# Shaping a minibinder around a tryptophan on a polymerase beta-like domain

A tryptophan just past a short loop is the most distinctive residue of this site, with a phenylalanine beside it and lysines and arginines nearby. The target was a DNA polymerase beta-like N-terminal domain-containing protein from Chloroflexota, possibly just one domain of it. All structures and binding effects here came from prediction, with nothing measured in a lab.

Target: MSNEEISSIFRELADLLIQKKENWFKIRSYRKVADEIDKLPVDLSVLSNENRLREIPGVGDAIEKKIKEILTTGKLQLIERLKSEIEEELIEKPR

Starting 82-residue minibinder: QAAFGALSPRERARLRRRARRLLRRFQRARRERRSDAEFEAIYEEAFALFSRFPDDIYREFESELRRLGRFIQRRGLVRDYQ

Here is the predicted structure of the unmutated complex.
């Protein structure tokens, strides 16, 4: 999985969280991480295998876990949950 | 256009004043126990203002912005997704 694919997942997460009016700090941190991933000279999988994900600016414990989930599963379950909630809100929206 | 990753000292001072004014509005609204609608408006204004700030200016206010975010979250006005 390319760094560009992973960074776009974090940008998608940020966009979904904006729709859900999530804590703005978390939204900004996901965008920053996407920007930092795009700057990396090596693949994220290499840094993960070397236990060096925390060297990336903006990557703490929660974001490290998300990167590892994406690398192992190809997706992020939080995105699927947010999409499901947004879909449910559209069905329940009053006229 | 490329020079606009950096701000002049005057522009930086203006952004800091706007940030402080908004954060004072938040503290006043909290002391006066204002409505959820007012806190939502303050949060929306904070988002619009700080989403365009350079990272170095943002970091100067990060602790106060974190407190604002936690306050809004505890009132149920924003979600907390893990």
């Amino acid at each position: 999985m390319s760094n560009e694919e992973i960074s776009s997942i974090f940008r998608e997460l940020a966009d979904l969280l904006i729709q859900k009016k999530e804590n703005w700090f978390k939204i900004r941190s996901y965008r920053k991480v996407a920007d930092e991933i795009d700057k990396l000279p090596v693949d994220l999988s290499v840094l993960s295998n070397e236990n060096r994900l925390r060297e990336i600016p903006g990557v703490g414990d929660a974001i490290e876990k998300k990167i590892k989930e994406i690398l192992t599963t190809g997706k992020l379950q939080l995105i699927e949950r947010l999409k499901s909630e947004i879909e449910e809100e559209l069905i329940e929206k009053p006229r | 256009q490329a020079a606009f990753g950096a701000l002049s000292p005057r522009e930086r001072a203006r952004l800091r004043r706007r940030a402080r004014r908004l954060l004072r509005r938040f503290q006043r609204a909290r002391r006066e126990r204002r409505s959820d609608a007012e806190f939502e408006a303050i949060y929306e204004e904070a988002f619009a203002l700080f989403s365009r700030f350079p990272d170095d200016i943002y970091r100067e206010f990060e602790s106060e912005l974190r407190r604002l975010g936690r306050f809004i979250q505890r009132r149920g006005l924003v979600r907390d997704y893990q």

Every swap was made in the binder, on top of the current lead, which at first was the starting design.

## The aromatic patch and the binder's tail

The first candidate was A3Y+L65A. Ala3 had no lasting target contact, while Leu65, in the binder's third helix, packed against the target's Phe25. When binding was modelled, the result was near parity with the current lead, which stayed. Tyr3 found no partner and Ala65 sat against the target's Trp24, so this pose apparently tolerated a small residue at 65.

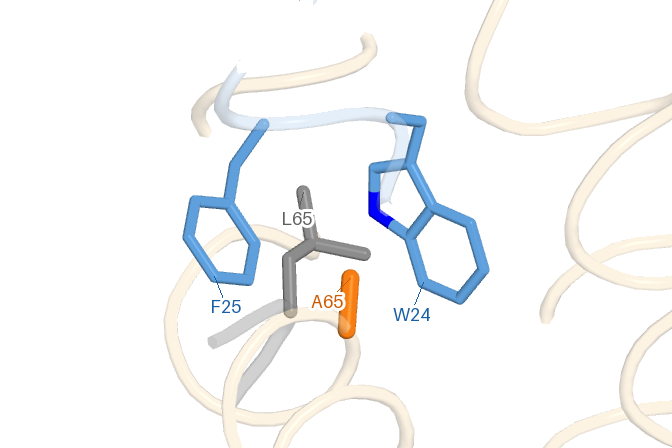
L65A beside the target's Trp24 and Phe25, with the old side chain gray, the new one orange and target residues blue. These views use one predicted model apiece and draw its polar contacts as dashes; only those that persist from model to model count as bonds in the text.

Next came A2R+V78M+Y81D. Ala2 was free of the target, and Val78, in the binder's tail, leaned on its Lys21. Tyr81 lay against target residues including Leu17, Lys20 and Leu78, hydrogen-bonded to Glu85, and used its backbone to bond Glu22 and Lys26. We'd expect weaker binding from this variant. No reliable pose emerged. Losing the ring may have hurt in this setting, but it was not tested alone.

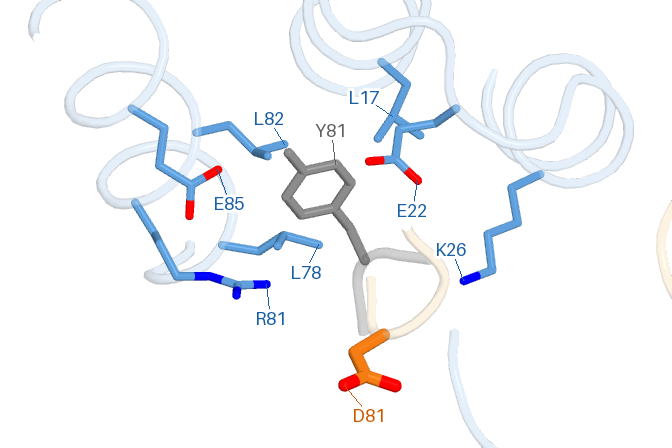
Y81D among the target's Leu17, Glu22, Leu78, Arg81 and Glu85.

F53Q+Y58L changed a loop residue that grazed the target's Arg28 and a third-helix tyrosine that packed on it. Predicted affinity held about steady, and the lead stayed. Gln53 made no lasting contact, while Leu58 reached the target's Trp24, Phe25 and Arg28, suggesting that aliphatic packing could stand in for the ring.

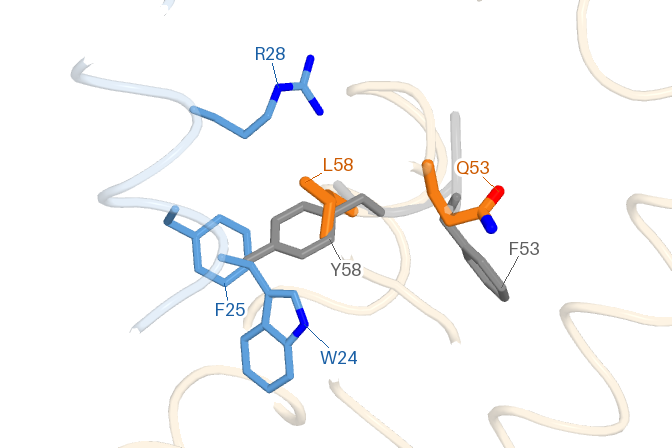
Y58L and F53Q near the target's Trp24, Phe25 and Arg28, with the old binder laid onto the new pose.

In F47V+L77A, the second-helix Phe47 had rested on the target's Ile18 and Trp24, and Leu77 had no steady partner. This pair gave a predicted affinity loss, with no dependable pose. Valine may have been too short to replace the ring's packing while offering no side-chain hydrogen bond in return.

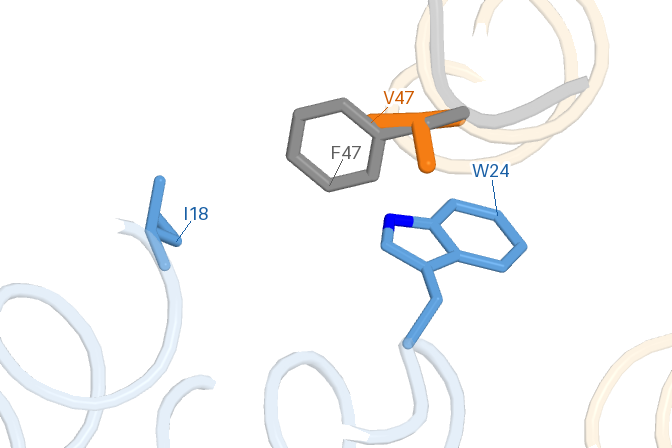
F47V by the target's Ile18 and Trp24, with the variant laid onto the earlier pose.

F53W+Q82M enlarged the residue grazing the target's Arg28 and replaced the terminal glutamine, whose backbone bonded to the target's Lys66. Think of it as a predicted downgrade. The complex could not be placed with confidence, and the old contacts don't explain why.

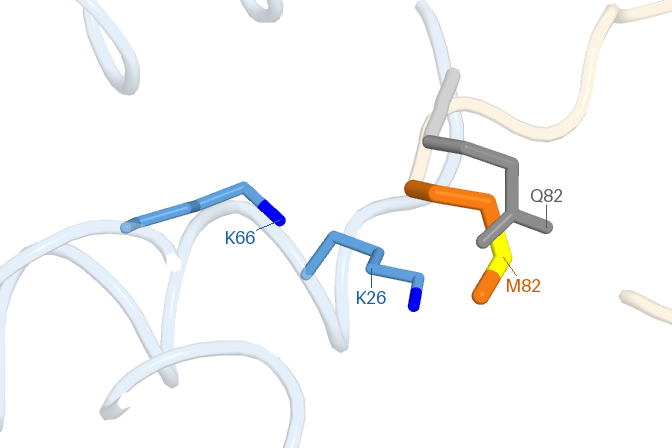
Q82M near the target's Lys26 and Lys66.

## The loop before the tryptophan

F47N+G69Y+Y81D removed Phe47 from the target's Ile18 and Trp24, enlarged a glycine that skimmed its Asn23 and Phe25, and took Tyr81 off the patch around its Leu17. Modelled binding showed a large gain, and this candidate became the current lead.

The pose shifted. Asn47 packed on the target's Glu22 and Asn23 and hydrogen-bonded to the backbone of Asn23 and Trp24. Tyr69 bonded to that same Asn23 and covered Trp24 and Phe25. The binder's Asp81 formed a salt bridge with the target's Arg81, and its unchanged Tyr58 gained a hydrogen bond to Trp24.

The chemistry made sense: an amide suits exposed backbone, and tyrosine offers both a packing surface and a hydroxyl. Still, no single swap can take the credit. Y81D had already appeared in a losing candidate, so its value probably depended on its companions.

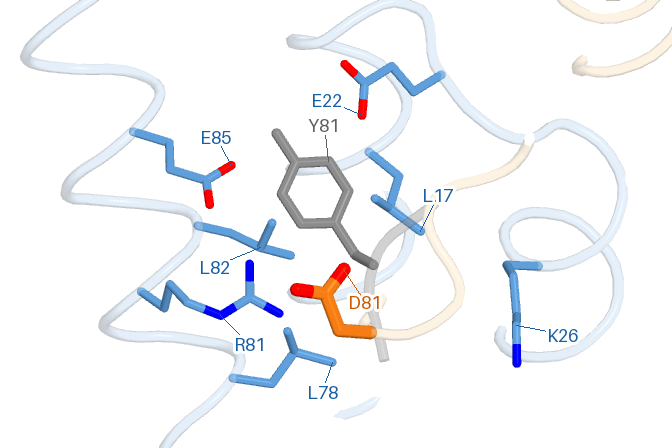
Y81D with the target's Leu17, Glu22, Lys26, Arg81 and Glu85.

A3Y+S51A+V78M followed. Ala3 had no steady contact, the second-helix Ser51 brushed the target's Trp24, Ile27, Arg28 and Arg31, and Val78 skimmed its Asn23. We'd expect binding weaker than the current lead's. Ala51 packed on the target's Trp24 and Ile27, Tyr3 stayed free and Met78 only skimmed Asn23. The binder's Asp81 lost some contact with the target's Arg81, which may have outweighed the added packing.

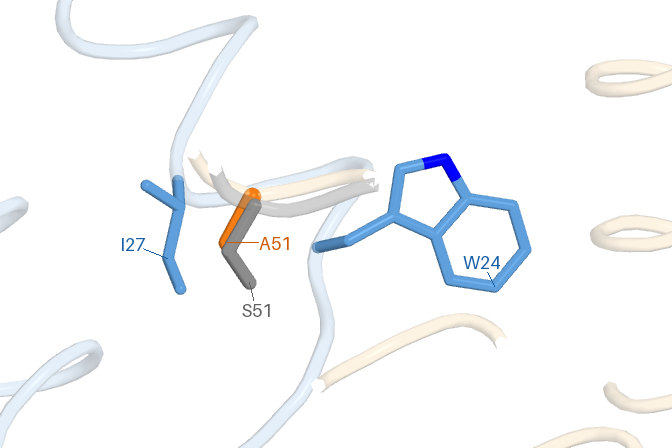
S51A beside the target's Trp24 and Ile27.

## Around the target's Trp24 and Arg28

A46G+F50E+F53L altered Ala46 and Phe50, both second-helix residues packed on the target's Trp24, along with Phe53. The backbones of both phenylalanines bonded to the target's Arg28. Predicted affinity fell steeply, and no trustworthy pose remained. Glycine can loosen a helix and glutamate is a poor cover for an indole, so either could have contributed.

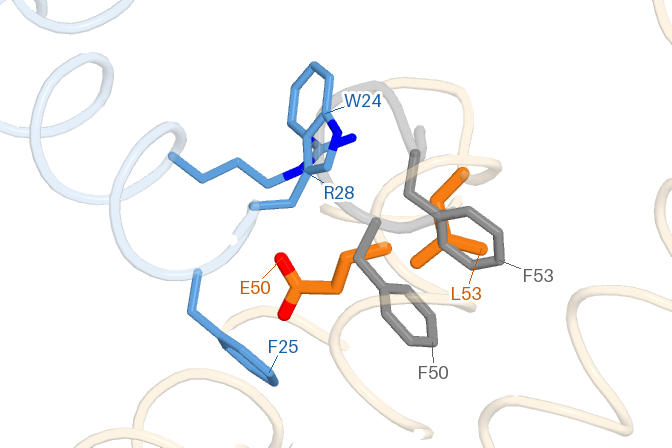
F50E and F53L near the target's Trp24, Phe25 and Arg28.

F50H+R79Q changed that same Phe50 and the tail's Arg79, which formed salt bridges with the target's Glu22 and Glu85 despite lying near its Lys20 and Arg81. The outcome was a large predicted loss, without a credible pose. A more polar ring and a missing charge plausibly weakened separate parts of the interface.

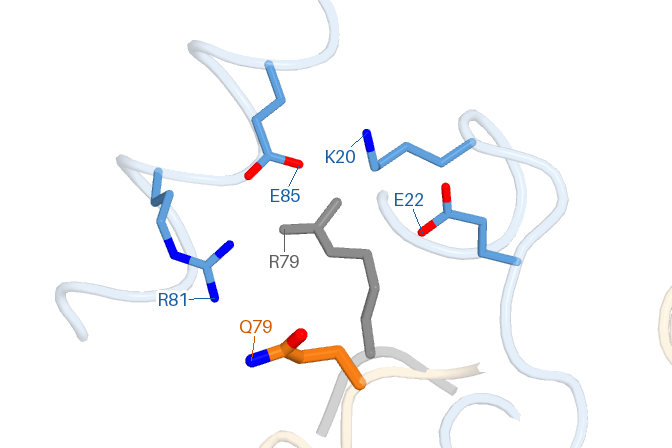
R79Q amid the target's Lys20, Glu22, Arg81 and Glu85, with the variant laid onto the earlier pose.

## The periphery and the rim of the aromatic patch

A2R+A3Y replaced two N-terminal alanines that had no lasting hold on the target. Think of it as a major predicted downgrade. Neither new residue engaged the target, yet the binder's Asn47 and Tyr69 lost their hydrogen bonds to its Asn23. The contacts don't show how such distant swaps did that.

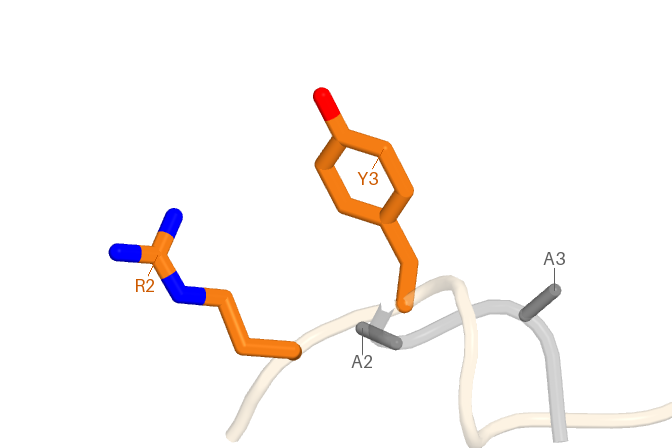
A2R and A3Y, with the old binder laid onto the new pose and no target residue close enough to draw.

A3Y+V78M revisited the free Ala3 and the Val78 that skimmed the target's Asn23. Modelled binding came out about level, so the lead stayed. Neither swap added a contact. This candidate differed from A3Y+S51A+V78M only in keeping Ser51, which pointed to S51A as the cause of that earlier loss.

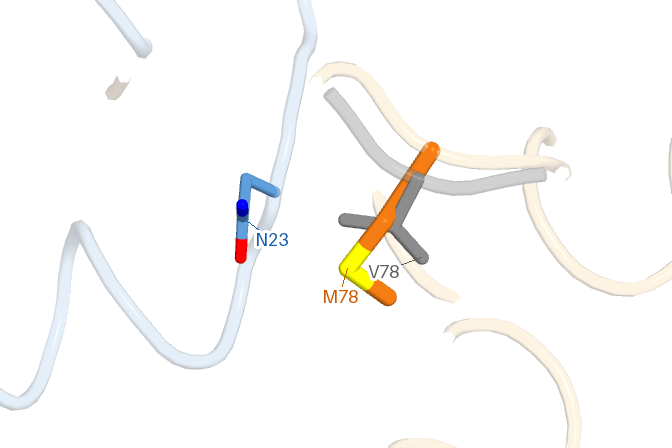
V78M near the target's Asn23.

F53M+L65A changed Phe53, whose backbone bonded to the target's Arg28, and Leu65, now packed on its Trp24. We'd expect far weaker binding here. Both contacts survived, but the binder's Asn47 shifted its bonding toward the backbone of the target's Lys21 and Glu22, and Tyr69 lost its bond to the target's Asn23. L65A had been tolerated in the starting pose, so the newer pose may have needed leucine's bulk to stay in register.

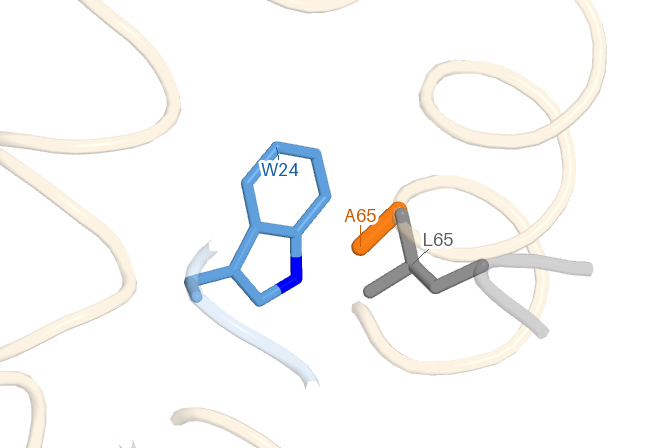
L65A against the target's Trp24.

Y69L+R79V removed the tyrosine spanning the target's Asn23, Trp24 and Phe25 and the arginine paired with its Glu22 and Glu85. Predicted affinity dropped sharply, with no convincing pose. Neither aliphatic replacement could make those polar interactions, a likely reason.

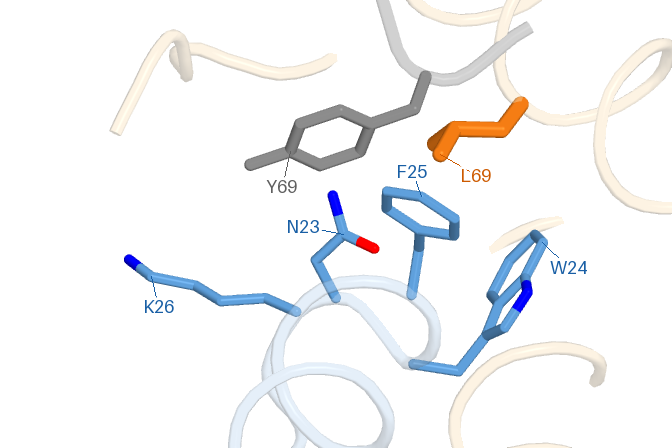
Y69L by the target's Asn23, Trp24, Phe25 and Lys26.

Y43H+F50M+R79L replaced both Tyr43 and Phe50 on the target's Trp24, plus the salt-bridging Arg79. It gave a large predicted affinity loss. The pose moved: Met50 still packed on the target's Trp24 and reached Phe25, but His43 only grazed Asn23 and Phe25, and Leu79 lost touch. The binder's Asn47 also lost its bond to the target's Asn23 backbone. Reduced cover on the tryptophan and lost charge pairing may both have mattered.

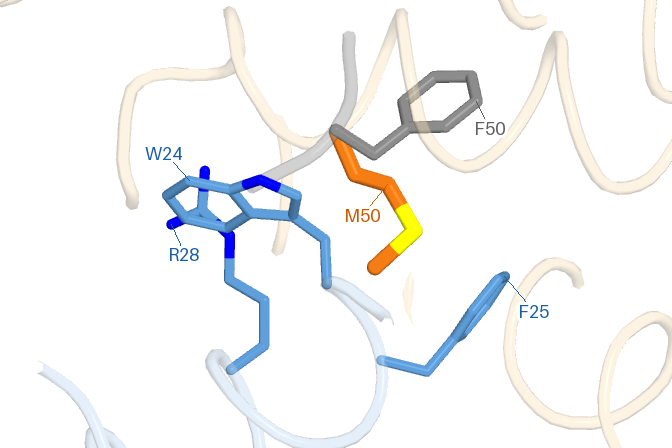
F50M with the target's Trp24, Phe25 and Arg28.

A3Y+F53M paired the free Ala3 with Phe53, backbone-bonded to the target's Arg28. Think of it as a predicted upgrade, and it became the current lead. Met53 kept the backbone bond and Tyr3 had no steady partner, though the binder's Phe4 now packed on the target's Arg31. The benefit seemed indirect and could not be assigned to either swap. It did make L65A the likelier culprit in F53M+L65A.

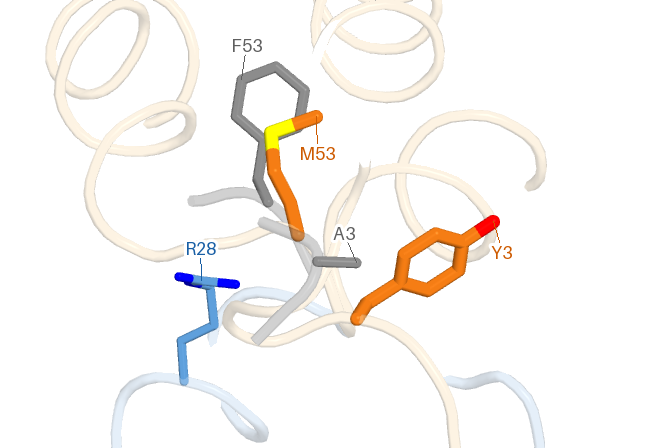
F53M and A3Y, with the target's Arg28.

## The third helix and the charged flanks

R66H+I72L changed two third-helix residues that had no steady target contact in the current lead. Modelled binding showed a gain, and both swaps were carried forward. His66 packed on the target's Phe25 and Leu72 on its Trp24, while the binder's Tyr43 added packing on the target's Asn23. Together they probably enclosed the aromatic pair more fully.

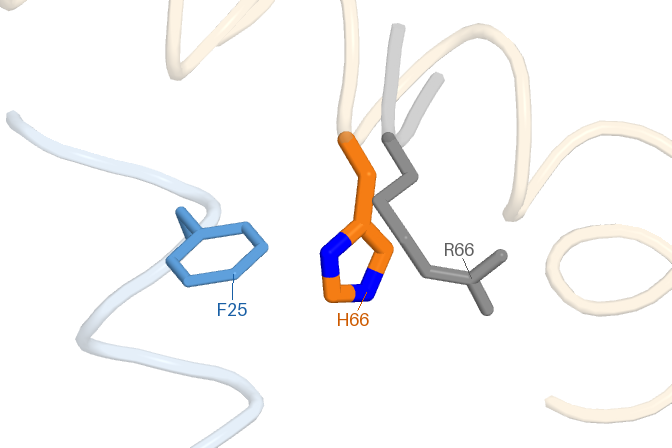
R66H beside the target's Phe25.

L65K+D81E replaced the leucine on the target's Trp24 and lengthened the aspartate paired with its Arg81. We'd expect much weaker binding than the current lead's. Lys65 hardly reached the tryptophan, and Glu81 lost the salt bridge and sat near the target's like-charged Glu85. The binder's Gln82 also let go of the target's Leu17 and Asn23. Lost packing and a misplaced charge were both plausible causes.

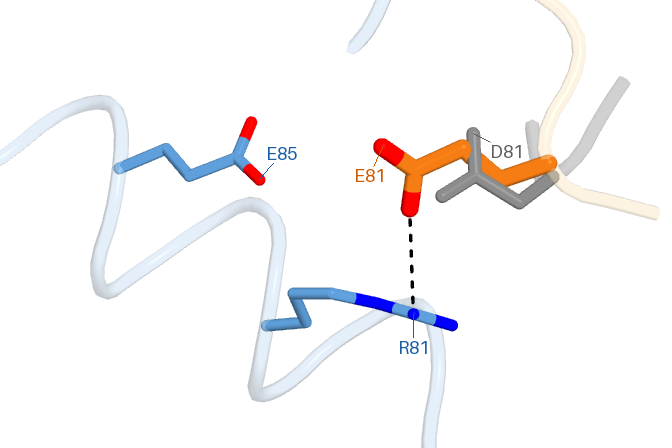
D81E near the target's Arg81 and Glu85.

L65H+Y69V changed that same leucine and the tyrosine over the target's Asn23, Trp24 and Phe25. Predicted affinity fell a long way, and no reliable pose was found. Histidine is more polar than leucine, and valine lacks tyrosine's reach and hydroxyl, so the cover on the aromatic pair probably suffered.

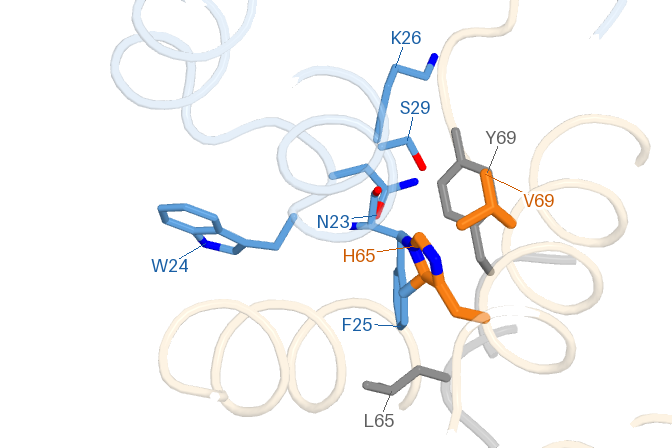
Y69V and L65H around the target's Asn23, Trp24 and Phe25.

Y3K+S51D replaced the unengaged Tyr3 and the serine brushing the target's Trp24, Ile27, Arg28 and Arg31. The result was a large predicted loss, again without a dependable pose. Despite the nearby arginines, a carboxylate may have fitted poorly beside the tryptophan and isoleucine, though Y3K could also have contributed.

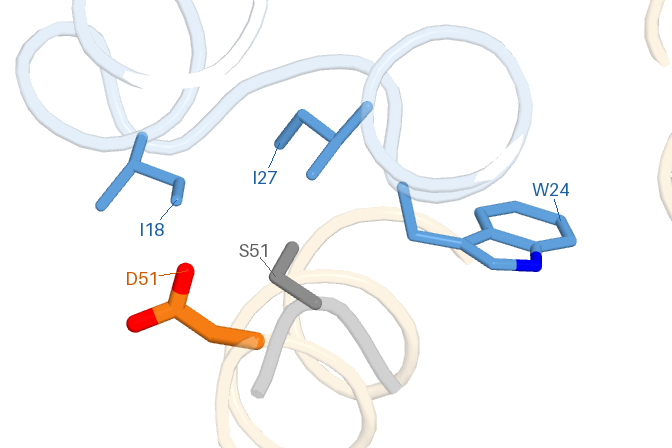
S51D near the target's Ile18, Trp24 and Ile27, with the variant laid onto the earlier pose.

## The whole interface

The best design overall carried A3Y+F47N+F53M+R66H+G69Y+I72L+Y81D. It was predicted to bind far better than the start, with a confidently modelled interface.

Final sequence: QAYFGALSPRERARLRRRARRLLRRFQRARRERRSDAEFEAIYEEANALFSRMPDDIYREFESELHRLYRFLQRRGLVRDDQ

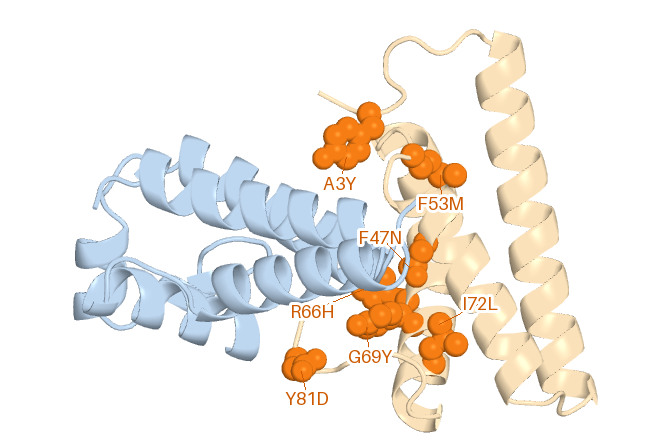
The final complex, with the target pale blue, the binder pale orange and side chains that differ from the start as orange spheres.

The predictions favored enclosing the target's Trp24 with aromatic and aliphatic side chains: the binder's Tyr43, Ala46, Phe50, Tyr58, Leu65, Leu68, Tyr69 and Leu72, with His66 on the neighbouring Phe25. They also favored hydrogen bonds to the target's Asn23 and the adjoining backbone, supplied by an amide at binder position 47 and tyrosines at 43 and 69.

On the flanks, the favored design paired its Asp55 with the target's Arg28 and Arg31, its Arg79 with Glu85, and a short acid at 81 with the target's Arg81. Its Met53 held the target's Arg28 through the backbone, and its Gln82 bonded to the target's Glu22, Asn23 and Tyr30.

Most swaps were tested in groups, so the cautions are tentative. In the final pose, the predictions argued against polar or charged residues at binder positions 50 and 65, shrinking 65 or 69, replacing Ser51 with alanine or aspartate, neutralizing Arg79 and lengthening Asp81. Both candidates with arginine at position 2 also fared worse, so even positions away from the target deserve checking.